# Designing an antibody Fv against the nucleoid-associated protein TherJR_1762

Target, from Bacillota: MEDQLSNLLAQAQKLQAEITRLQEEMKTKTVEVSVDGGTVRVIATGGQYIKDIFIDPNFIHPANAKVIKSLIVEGVNMALDRAKQMAEKEMKKITGGFTMPKIPGMF

Starting Fv, numbered sequentially along its heavy (H:) and light (L:) chains: VH: EVKLEESGGGLVQPGGSMKLSCVASGFLVGFLRMNWVRQSPEKGLDWVAEIGKKNDGSVTHYAESVKGRFTISRDDSKNSVYLQMNNLRPEDTGIYYCTPRLSSIDYWGQGTLVTVSA VL: DVVMTQTPLSLPVSLGDQASISCRSSQSLLKSDGYNYLHWFLQKPGQSPKLLIYKYKYRASGVPERFSGSGSGTDFTLKISRVEAEDLGVYFCSQFLSYPFTFGGGTKLEIK

A model of the two together, with the target as the first chain:
Amino acid sequence: MEDQLSNLLAQAQKLQAEITRLQEEMKTKTVEVSVDGGTVRVIATGGQYIKDIFIDPNFIHPANAKVIKSLIVEGVNMALDRAKQMAEKEMKKITGGFTMPKIPGMF
Amino acid sequence: EVKLEESGGGLVQPGGSMKLSCVASGFLVGFLRMNWVRQSPEKGLDWVAEIGKKNDGSVTHYAESVKGRFTISRDDSKNSVYLQMNNLRPEDTGIYYCTPRLSSIDYWGQGTLVTVSA
Amino acid sequence: DVVMTQTPLSLPVSLGDQASISCRSSQSLLKSDGYNYLHWFLQKPGQSPKLLIYKYKYRASGVPERFSGSGSGTDFTLKISRVEAEDLGVYFCSQFLSYPFTFGGGTKLEIK
Repeated sequence: MEDQLSNLLAQAQKLQAEITRLQEEMKTKTVEVSVDGGTVRVIATGGQYIKDIFIDPNFIHPANAKVIKSLIVEGVNMALDRAKQMAEKEMKKITGGFTMPKIPGMF
Repeated sequence: EVKLEESGGGLVQPGGSMKLSCVASGFLVGFLRMNWVRQSPEKGLDWVAEIGKKNDGSVTHYAESVKGRFTISRDDSKNSVYLQMNNLRPEDTGIYYCTPRLSSIDYWGQGTLVTVSA
Repeated sequence: DVVMTQTPLSLPVSLGDQASISCRSSQSLLKSDGYNYLHWFLQKPGQSPKLLIYKYKYRASGVPERFSGSGSGTDFTLKISRVEAEDLGVYFCSQFLSYPFTFGGGTKLEIK
């Protein structure tokens, strides 16, 4: 019984270390989304930050301001969603599909 | 505020001609791919034509049912899109909408009614 | 031509019910960028169509969270978690990927 508990604790510590390593790795991995055929391109990190937004200079005109705003919102939402999916896919590989609840201070 | 206002519809006899207009405000029509879509009780929503972005050469495409009879065009100085309709048929009856190629962009006017009837 | 087939044609519900509408395309709407180019619209009586969901799962601005889209390739679903009175009308799916652009025949969401 104590040997089984020791092995379980060691496995939990290893899993926690792998999760922490993955989370740090995701902060540097990126995804890119293109909207309206490249009019707006958005780069996001696996850490849920927007790294950059590119807007086609030919589209930049005061009369298009509302359309540009809409395309940026679209691109940001899609980029953050794709980045989240990338991070969740990598987490599944380490946890075998088990998802841990959010625990303050663990991440 | 983005607005699209279609106009120019009405009653016309078969074989007749009509020109629809679509005036946009809040964006420049030359920077989006602009479409005519019509709606009738018989056919539902039915795509008619598209004119491409100015910078892509304003390339036009037509539904097979209107090819050779309808012409889509754009006047950038009036921020307007047009649909010239010739040799009209009863099956062309419907409410005609002007709209950009849809994705996250969703602008529709109130439409203009075209009735083709003897 | 990409044929868009919606089911059901009519969907009677009670307020507060969950509703589910299916759209099937005759060709895949999944592009190499990994997105499905399927859009959902609501048309209320006497009004123009209004976008609900673009690229199969993204809610348009101002669309409540009770609307969700899912699916892939040729099979797509629009769900309404709790139907409200303002949700009544005709729902259309569409594709604006391949010429000619095509729409589903519509699904009328109505009170039982």

Every structure and binding outcome here is computed rather than measured.

## Variant 1

Q: H:Phe31 touches target Asn58 and Phe59, H:Ile105 touches Leu71, and L:Tyr35 contacts Met78 and Arg82. Which is predicted to bind more strongly, H:Phe31Ala/H:Ile105Val/L:Tyr35Gly or the starting design?

A: Neither; they look equivalent. H:Ala31 keeps Phe59, H:Val105 shifts to Ser70, and L:Gly35 only grazes Met78. H:Asn55 now reaches Asn58, perhaps compensating. The starting design remains the current lead.

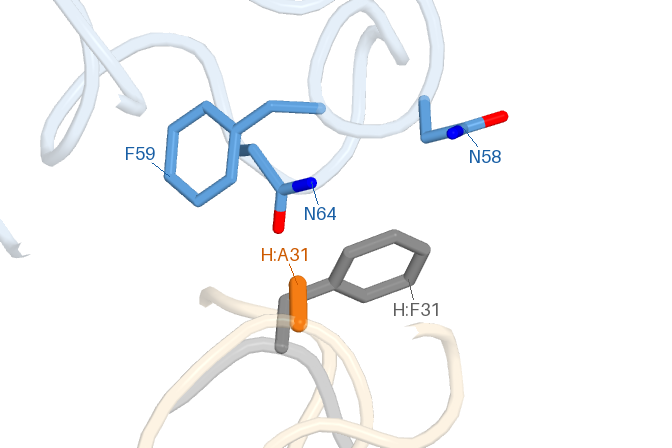
H:Phe31Ala beside target Asn58, Phe59 and Asn64, with the old side chain gray, the new one orange and target residues blue. Only one of the repeated predictions is pictured each time, with dashes for its possible hydrogen bonds; some don't hold up in repeat predictions, and the text doesn't count them.

## Variant 2

Q: H:Phe31 lies against target Asn58 and Phe59, while L:Tyr35 contacts Met78 and hydrogen-bonds to Arg82. What affinity change is expected for H:Phe31Ser/L:Tyr35Phe?

A: A predicted increase, making this the current lead. H:Ser31 keeps Phe59 and hydrogen-bonds to Asn64. L:Phe35 gives up the hydrogen bond but packs against Val33, Met78 and Arg82, a largely greasy patch that plausibly suits a nonpolar ring. Either substitution could be responsible.

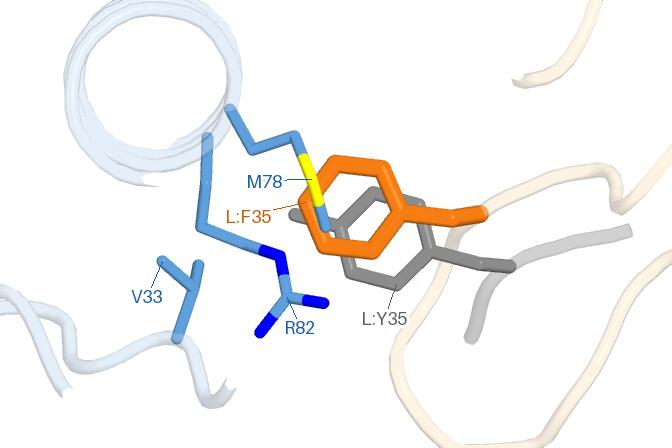
L:Tyr35Phe beside target Val33, Met78 and Arg82.

## Variant 3

Q: H:Arg33 forms a salt bridge with target Asp36, H:Ser104 hydrogen-bonds to Glu74, and L:Gly34 grazes Arg82. Does H:Arg33Lys/H:Ser104Arg/L:Gly34Pro hold the target more tightly?

A: Seemingly not; its modelled grip stays similar. H:Lys33 loses Asp36, while H:Arg104 bonds to the Ser70 backbone and still contacts Glu74. L:Pro34 meets Arg82 as L:Phe35 leaves it. Gains and losses may cancel.

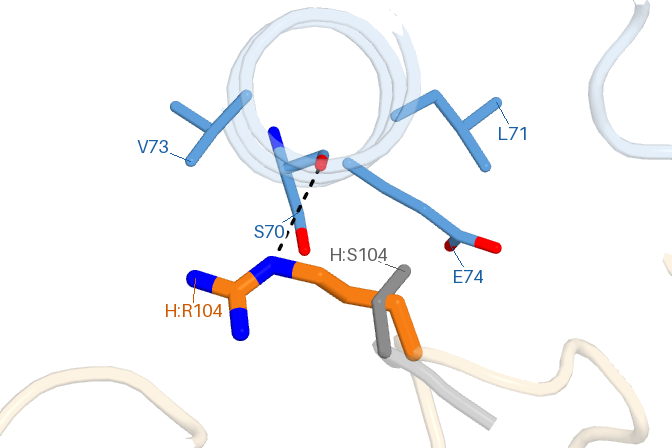
H:Ser104Arg beside target Ser70, Leu71, Val73 and Glu74.

## Variant 4

Q: H:Leu102 has no steady target contact, and L:Gly34 only brushes target Arg82. Would H:Leu102Asn/L:Gly34Tyr count as affinity-maturing?

A: No, predicted affinity stays flat. H:Asn102 reaches Leu71 and L:Tyr34 rests against Arg82, but extra contact evidently need not bring a benefit.

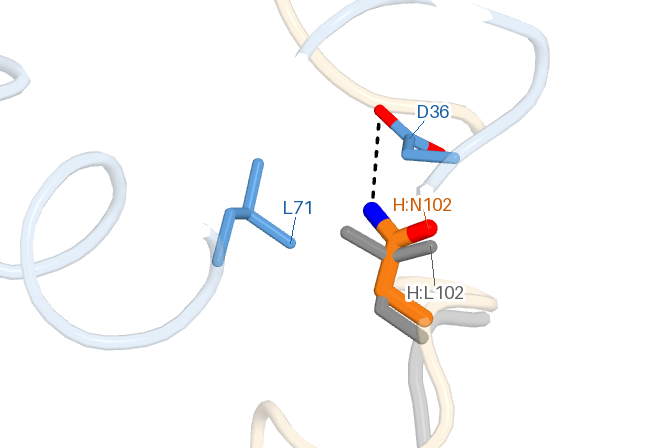
H:Leu102Asn beside target Asp36 and Leu71.

## Variant 5

Q: H:Leu102 makes no lasting contact, and framework residue L:Tyr54 lies against target Glu74. How does H:Leu102Val/L:Tyr54His rank against the current lead?

A: Their predicted binding is about equal. H:Val102 also stays clear of the target, and L:His54 keeps Glu74, suggesting another ring can serve here. H:Tyr107 loses Val67 at no apparent cost.

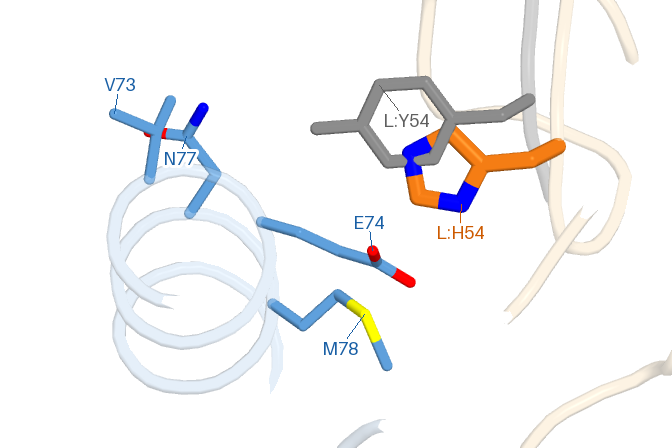
L:Tyr54His beside target Val73, Glu74, Asn77 and Met78.

## Variant 6

Q: H:Leu28 rests on the target loop of His61, Ala63 and Asn64. H:Arg33 pairs with Asp36, and H:Ser104 bonds to Glu74. What is the expected affinity change for H:Leu28Gln/H:Arg33Asn/H:Ser104Asp?

A: None to speak of. H:Gln28 keeps the loop contacts and adds a hydrogen bond to Asn64. H:Asn33 loses the salt bridge, and H:Asp104 bonds to the Asp36 backbone but sits near the like-charged Glu74. The new bonds may offset these drawbacks.

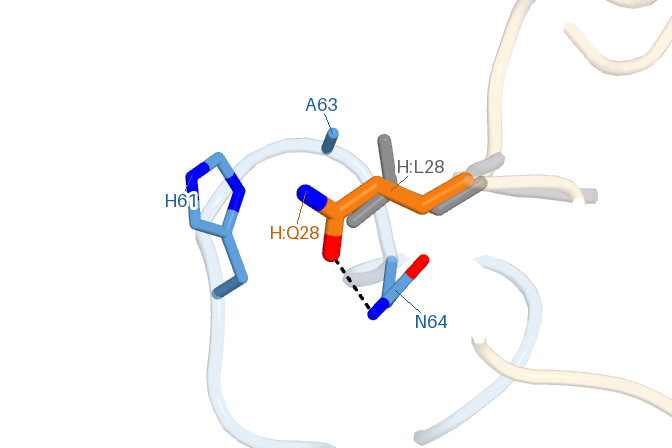
H:Leu28Gln beside target His61, Ala63 and Asn64.

## Variant 7

Q: H:Leu28 contacts the same target loop, H:Leu102 has no steady partner, and L:Tyr58 packs against Met78 and hydrogen-bonds to Asp81. Does H:Leu28Glu/H:Leu102Asn/L:Tyr58Lys grip more tightly?

A: Seemingly not; its predicted grip loosens sharply. The complex cannot be modelled reliably, so the new contacts are unknown. H:Asn102 was tolerated in variant 4, which casts suspicion on the two new charges, each replacing a side chain that packed against the target.

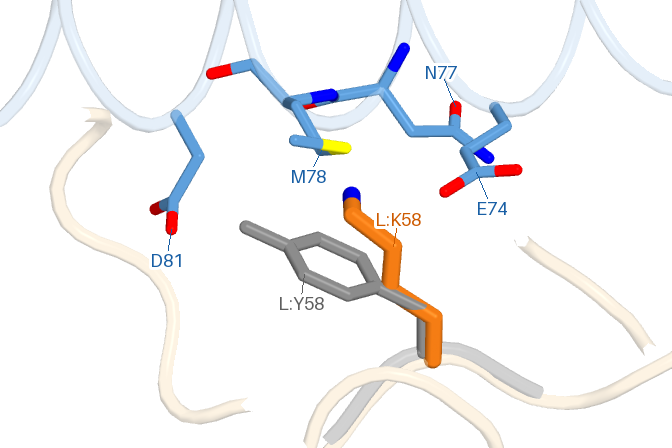
L:Tyr58Lys, overlaid on the earlier design's pose, beside target Glu74, Asn77, Met78 and Asp81.

## Variant 8

Q: L:Tyr58 contacts target Met78 and bonds to Asp81, while L:Ala60 has no steady contact. Would L:Tyr58Phe/L:Ala60Asp mature affinity?

A: Yes, in the prediction, and it becomes the current lead. L:Phe58 loses the hydrogen bond but lies across Asn77, Met78 and Asp81 on the target helix. Packing may matter more here than a bond that competes with water. L:Asp60 makes no contact, though it could contribute indirectly.

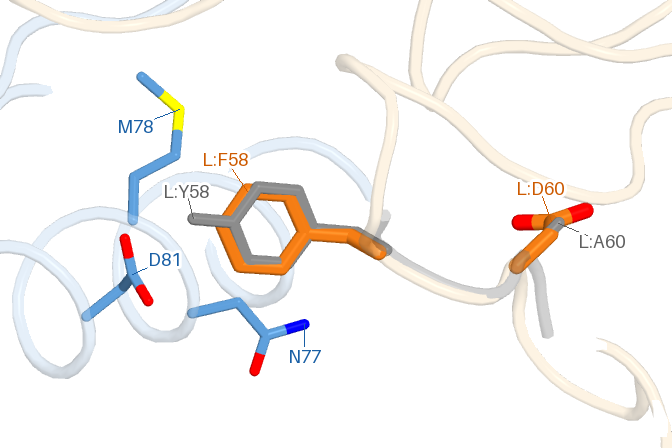
L:Tyr58Phe/L:Ala60Asp with target Asn77, Met78 and Asp81.

## Variant 9

Q: H:Phe27 touches target Val67 and bonds to Ala63 backbone to backbone; H:Ser31 contacts Phe59 and Asn64. Which binds more strongly, H:Phe27Ile/H:Ser31Asn or the current lead?

A: Neither, by prediction. H:Ile27 preserves both contacts, so a ring seems unnecessary there. H:Asn31 keeps its partners and adds a bond to the Asn58 backbone, perhaps balanced by packing lost elsewhere at Asn58, Val67 and Arg82.

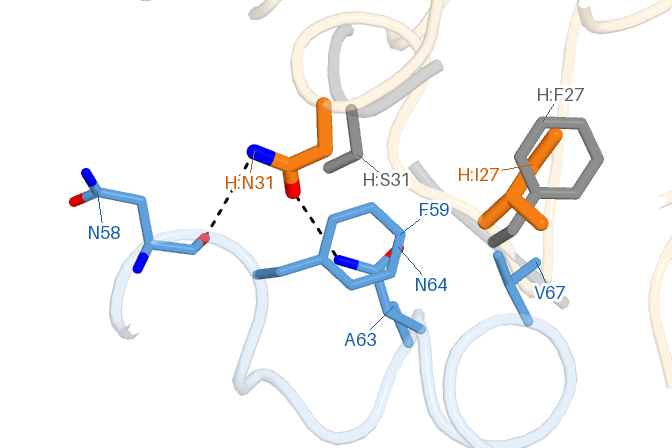
H:Phe27Ile/H:Ser31Asn beside target Asn58, Phe59, Ala63, Asn64 and Val67.

## Variant 10

Q: H:Val29, H:Arg101 and L:Tyr99 all lack steady target contacts. What affinity change is expected for H:Val29Ala/H:Arg101Leu/L:Tyr99Leu?

A: A predicted increase, so this becomes the current lead. The new residues make no steady contacts either, and H:Arg33 even loses its salt bridge to target Asp36. The contacts do not explain the gain; a change in loop shape is one possibility.

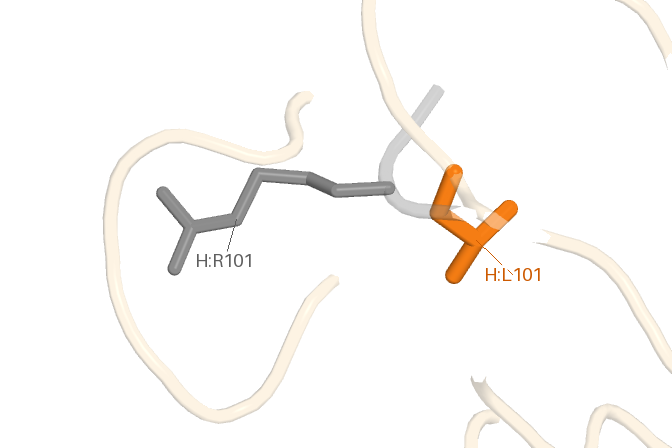
H:Arg101Leu, with no target residue close enough to draw.

## Variant 11

Q: H:Leu32 packs against target Phe59 and Val67, and L:Phe58 covers Asn77, Met78 and Asp81. Does H:Leu32Ile/L:Phe58Pro hold on more tightly?

A: Seemingly not; its modelled grip is far looser. H:Ile32 meets Asp36 instead of its hydrophobic partners, and L:Pro58 loses the target. Polar links to Lys66, Glu74 and Asn77 also vanish. Disturbing two packing sites together probably unseats the Fv.

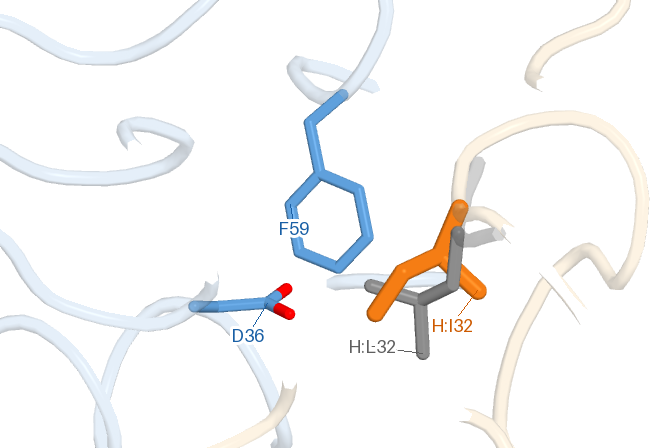
H:Leu32Ile beside target Asp36 and Phe59, with the old binder overlaid on the new pose.

## Variant 12

Q: H:Lys53 forms a salt bridge with target Asp36 and a hydrogen bond to Thr39; L:Phe58 lies on Asn77, Met78 and Asp81. Would H:Lys53Phe/L:Phe58Tyr be affinity-maturing?

A: No, it greatly erodes predicted affinity. H:Phe53 only skims Asp36, while L:Tyr58 bonds to Asp81 but leaves Asn77. Links to Lys66 and Asn77 break elsewhere too. Because tyrosine served in earlier leads, the likelier culprit is replacing Asp36's remaining charged partner with a nonpolar ring.

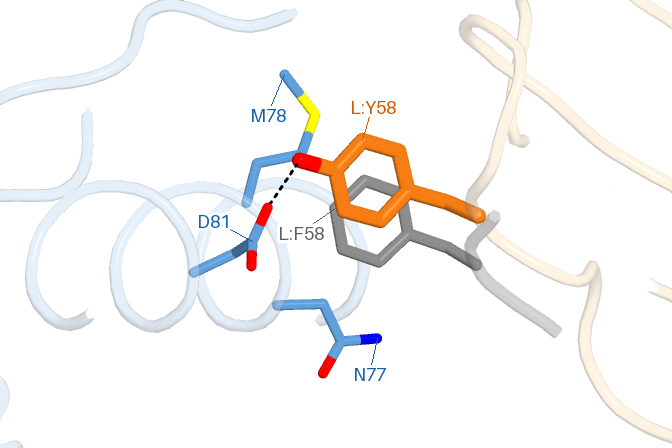
L:Phe58Tyr beside target Asn77, Met78 and Asp81.

## Variant 13

Q: L:Phe35 contacts target Val33, Met78 and Arg82, and L:Phe58 contacts Asn77, Met78 and Asp81. How does L:Phe35Tyr/L:Phe58Tyr rank against the current lead?

A: The lead is predicted to bind more strongly. Both tyrosines keep the packing and add hydrogen bonds, L:Tyr35 to Arg82 and the Met78 backbone, L:Tyr58 to Asp81. However, H:Glu1 loses its salt bridge with Lys66. The hydroxyls may cost more to strip of water than their bonds repay.

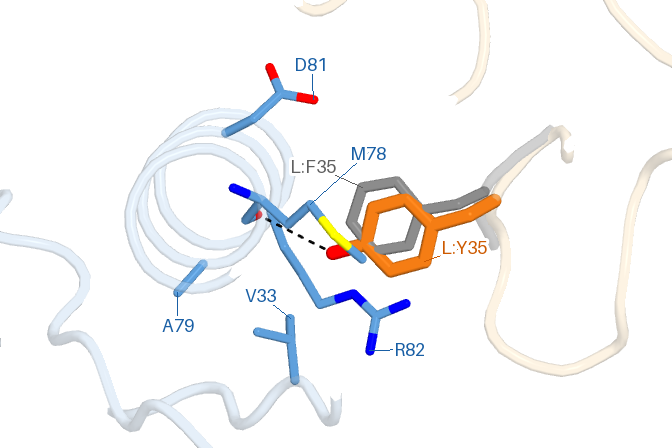
L:Phe35Tyr beside target Val33, Met78, Ala79, Asp81 and Arg82.

## Variant 14

Q: L:Gly34 brushes target Arg82, while L:Tyr54 rests on Glu74 and now also bonds to Asn77. What is the expected affinity change for L:Gly34Arg/L:Tyr54Ser?

A: A predicted decrease. L:Arg34 contacts Arg82 but brings positive charge near target Lys89. L:Ser54 loses the target, and contacts with Lys66, Val67 and Met78 drop elsewhere. Repulsion, the missing ring or both could be responsible.

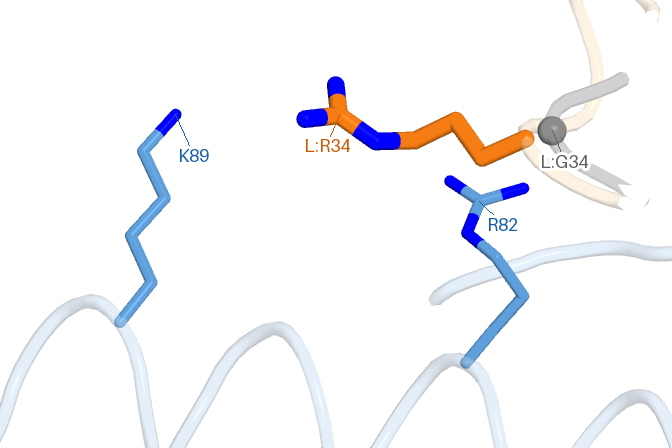
L:Gly34Arg beside target Arg82 and Lys89.

## Variant 15

Q: Neither H:Asp106 nor L:Ser98 steadily touches the target. Does H:Asp106Ser/L:Ser98Gln tighten the hold?

A: Seemingly not; the predicted grip is much the same. Neither replacement engages the target, which may explain this, although H:Leu32 and H:Tyr107 both slip off target Val67.

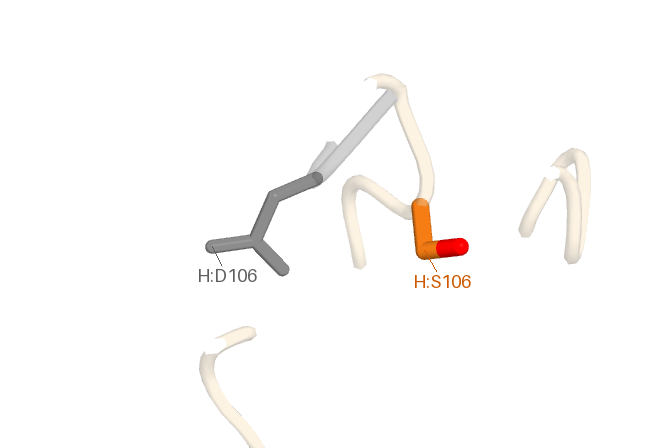
H:Asp106Ser, with no target residue near enough to show.

## Variant 16

Q: H:Ser31 contacts target Phe59 and Asn64, H:Asn55 grazes Asn58, and L:Phe35 packs against Val33, Met78 and Arg82. Would H:Ser31Gln/H:Asn55Ser/L:Phe35Tyr mature affinity?

A: No, predicted affinity falls. H:Gln31 adds a bond to the Asn58 backbone, and H:Ser55 has no partner. L:Tyr35 bonds to Asp81 and the Met78 backbone but leaves Val33 and Arg82. Elsewhere, H:Leu32 loses Phe59, H:Leu102 loses a contact with Asp36, and the Lys66 salt bridge breaks. The new bonds apparently fail to cover these losses.

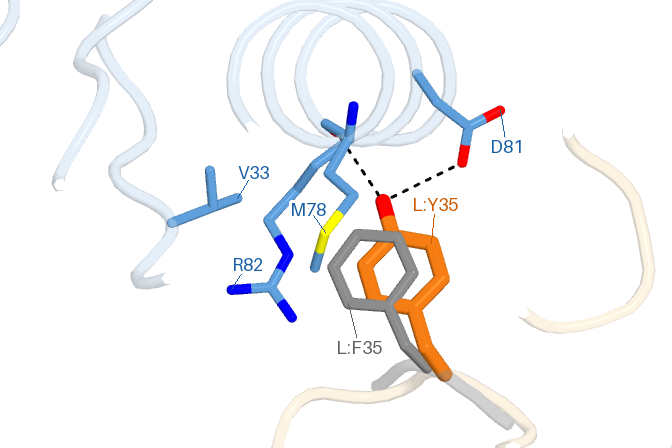
L:Phe35Tyr beside target Val33, Met78, Asp81 and Arg82.

## The final design

Variant 10 is the best overall, predicted to bind far more strongly than the start, with a confidently modelled interface. It carries H:Val29Ala/H:Phe31Ser/H:Arg101Leu/L:Tyr35Phe/L:Tyr58Phe/L:Ala60Asp/L:Tyr99Leu.

Final sequence: VH: EVKLEESGGGLVQPGGSMKLSCVASGFLAGSLRMNWVRQSPEKGLDWVAEIGKKNDGSVTHYAESVKGRFTISRDDSKNSVYLQMNNLRPEDTGIYYCTPLLSSIDYWGQGTLVTVSA VL: DVVMTQTPLSLPVSLGDQASISCRSSQSLLKSDGFNYLHWFLQKPGQSPKLLIYKYKFRDSGVPERFSGSGSGTDFTLKISRVEAEDLGVYFCSQFLSLPFTFGGGTKLEIK

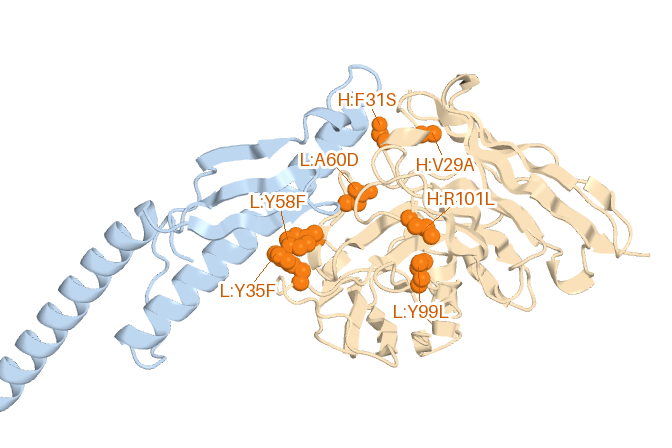
The final complex, with the target pale blue, the binder pale orange and side chains that differ from the start as orange spheres.

## What this target wants

The predictions favor phenylalanine over tyrosine at L:35 and L:58, both packing against target Met78, and a ring at L:54 over Glu74. On the heavy chain, they favor hydrophobic H:Leu32 against Phe59 and Val67, H:Ile105 against Val67 and Leu71, and a small polar residue at H:31 bonding to Asn64. H:Phe27 and H:Leu28 also engage this region, but tolerate isoleucine and glutamine respectively.

The favored design pairs charges too: H:Lys53 with target Asp36, L:Lys55 with Glu74, L:Lys57 with Asp81 and H:Glu1 with Lys66. H:Ser103 and H:Ser104 add hydrogen bonds to Glu74, whereas the H:Arg33 salt bridge appears dispensable.

The predictions argue against lysine or proline at L:58, glutamate at H:28, isoleucine at H:32, phenylalanine at H:53, serine at L:54 and arginine at L:34. No substitution was tested alone, so each remains a suspect only. More broadly, extra hydrogen bonds do not guarantee better predicted binding, and positions outside the interface deserve a try.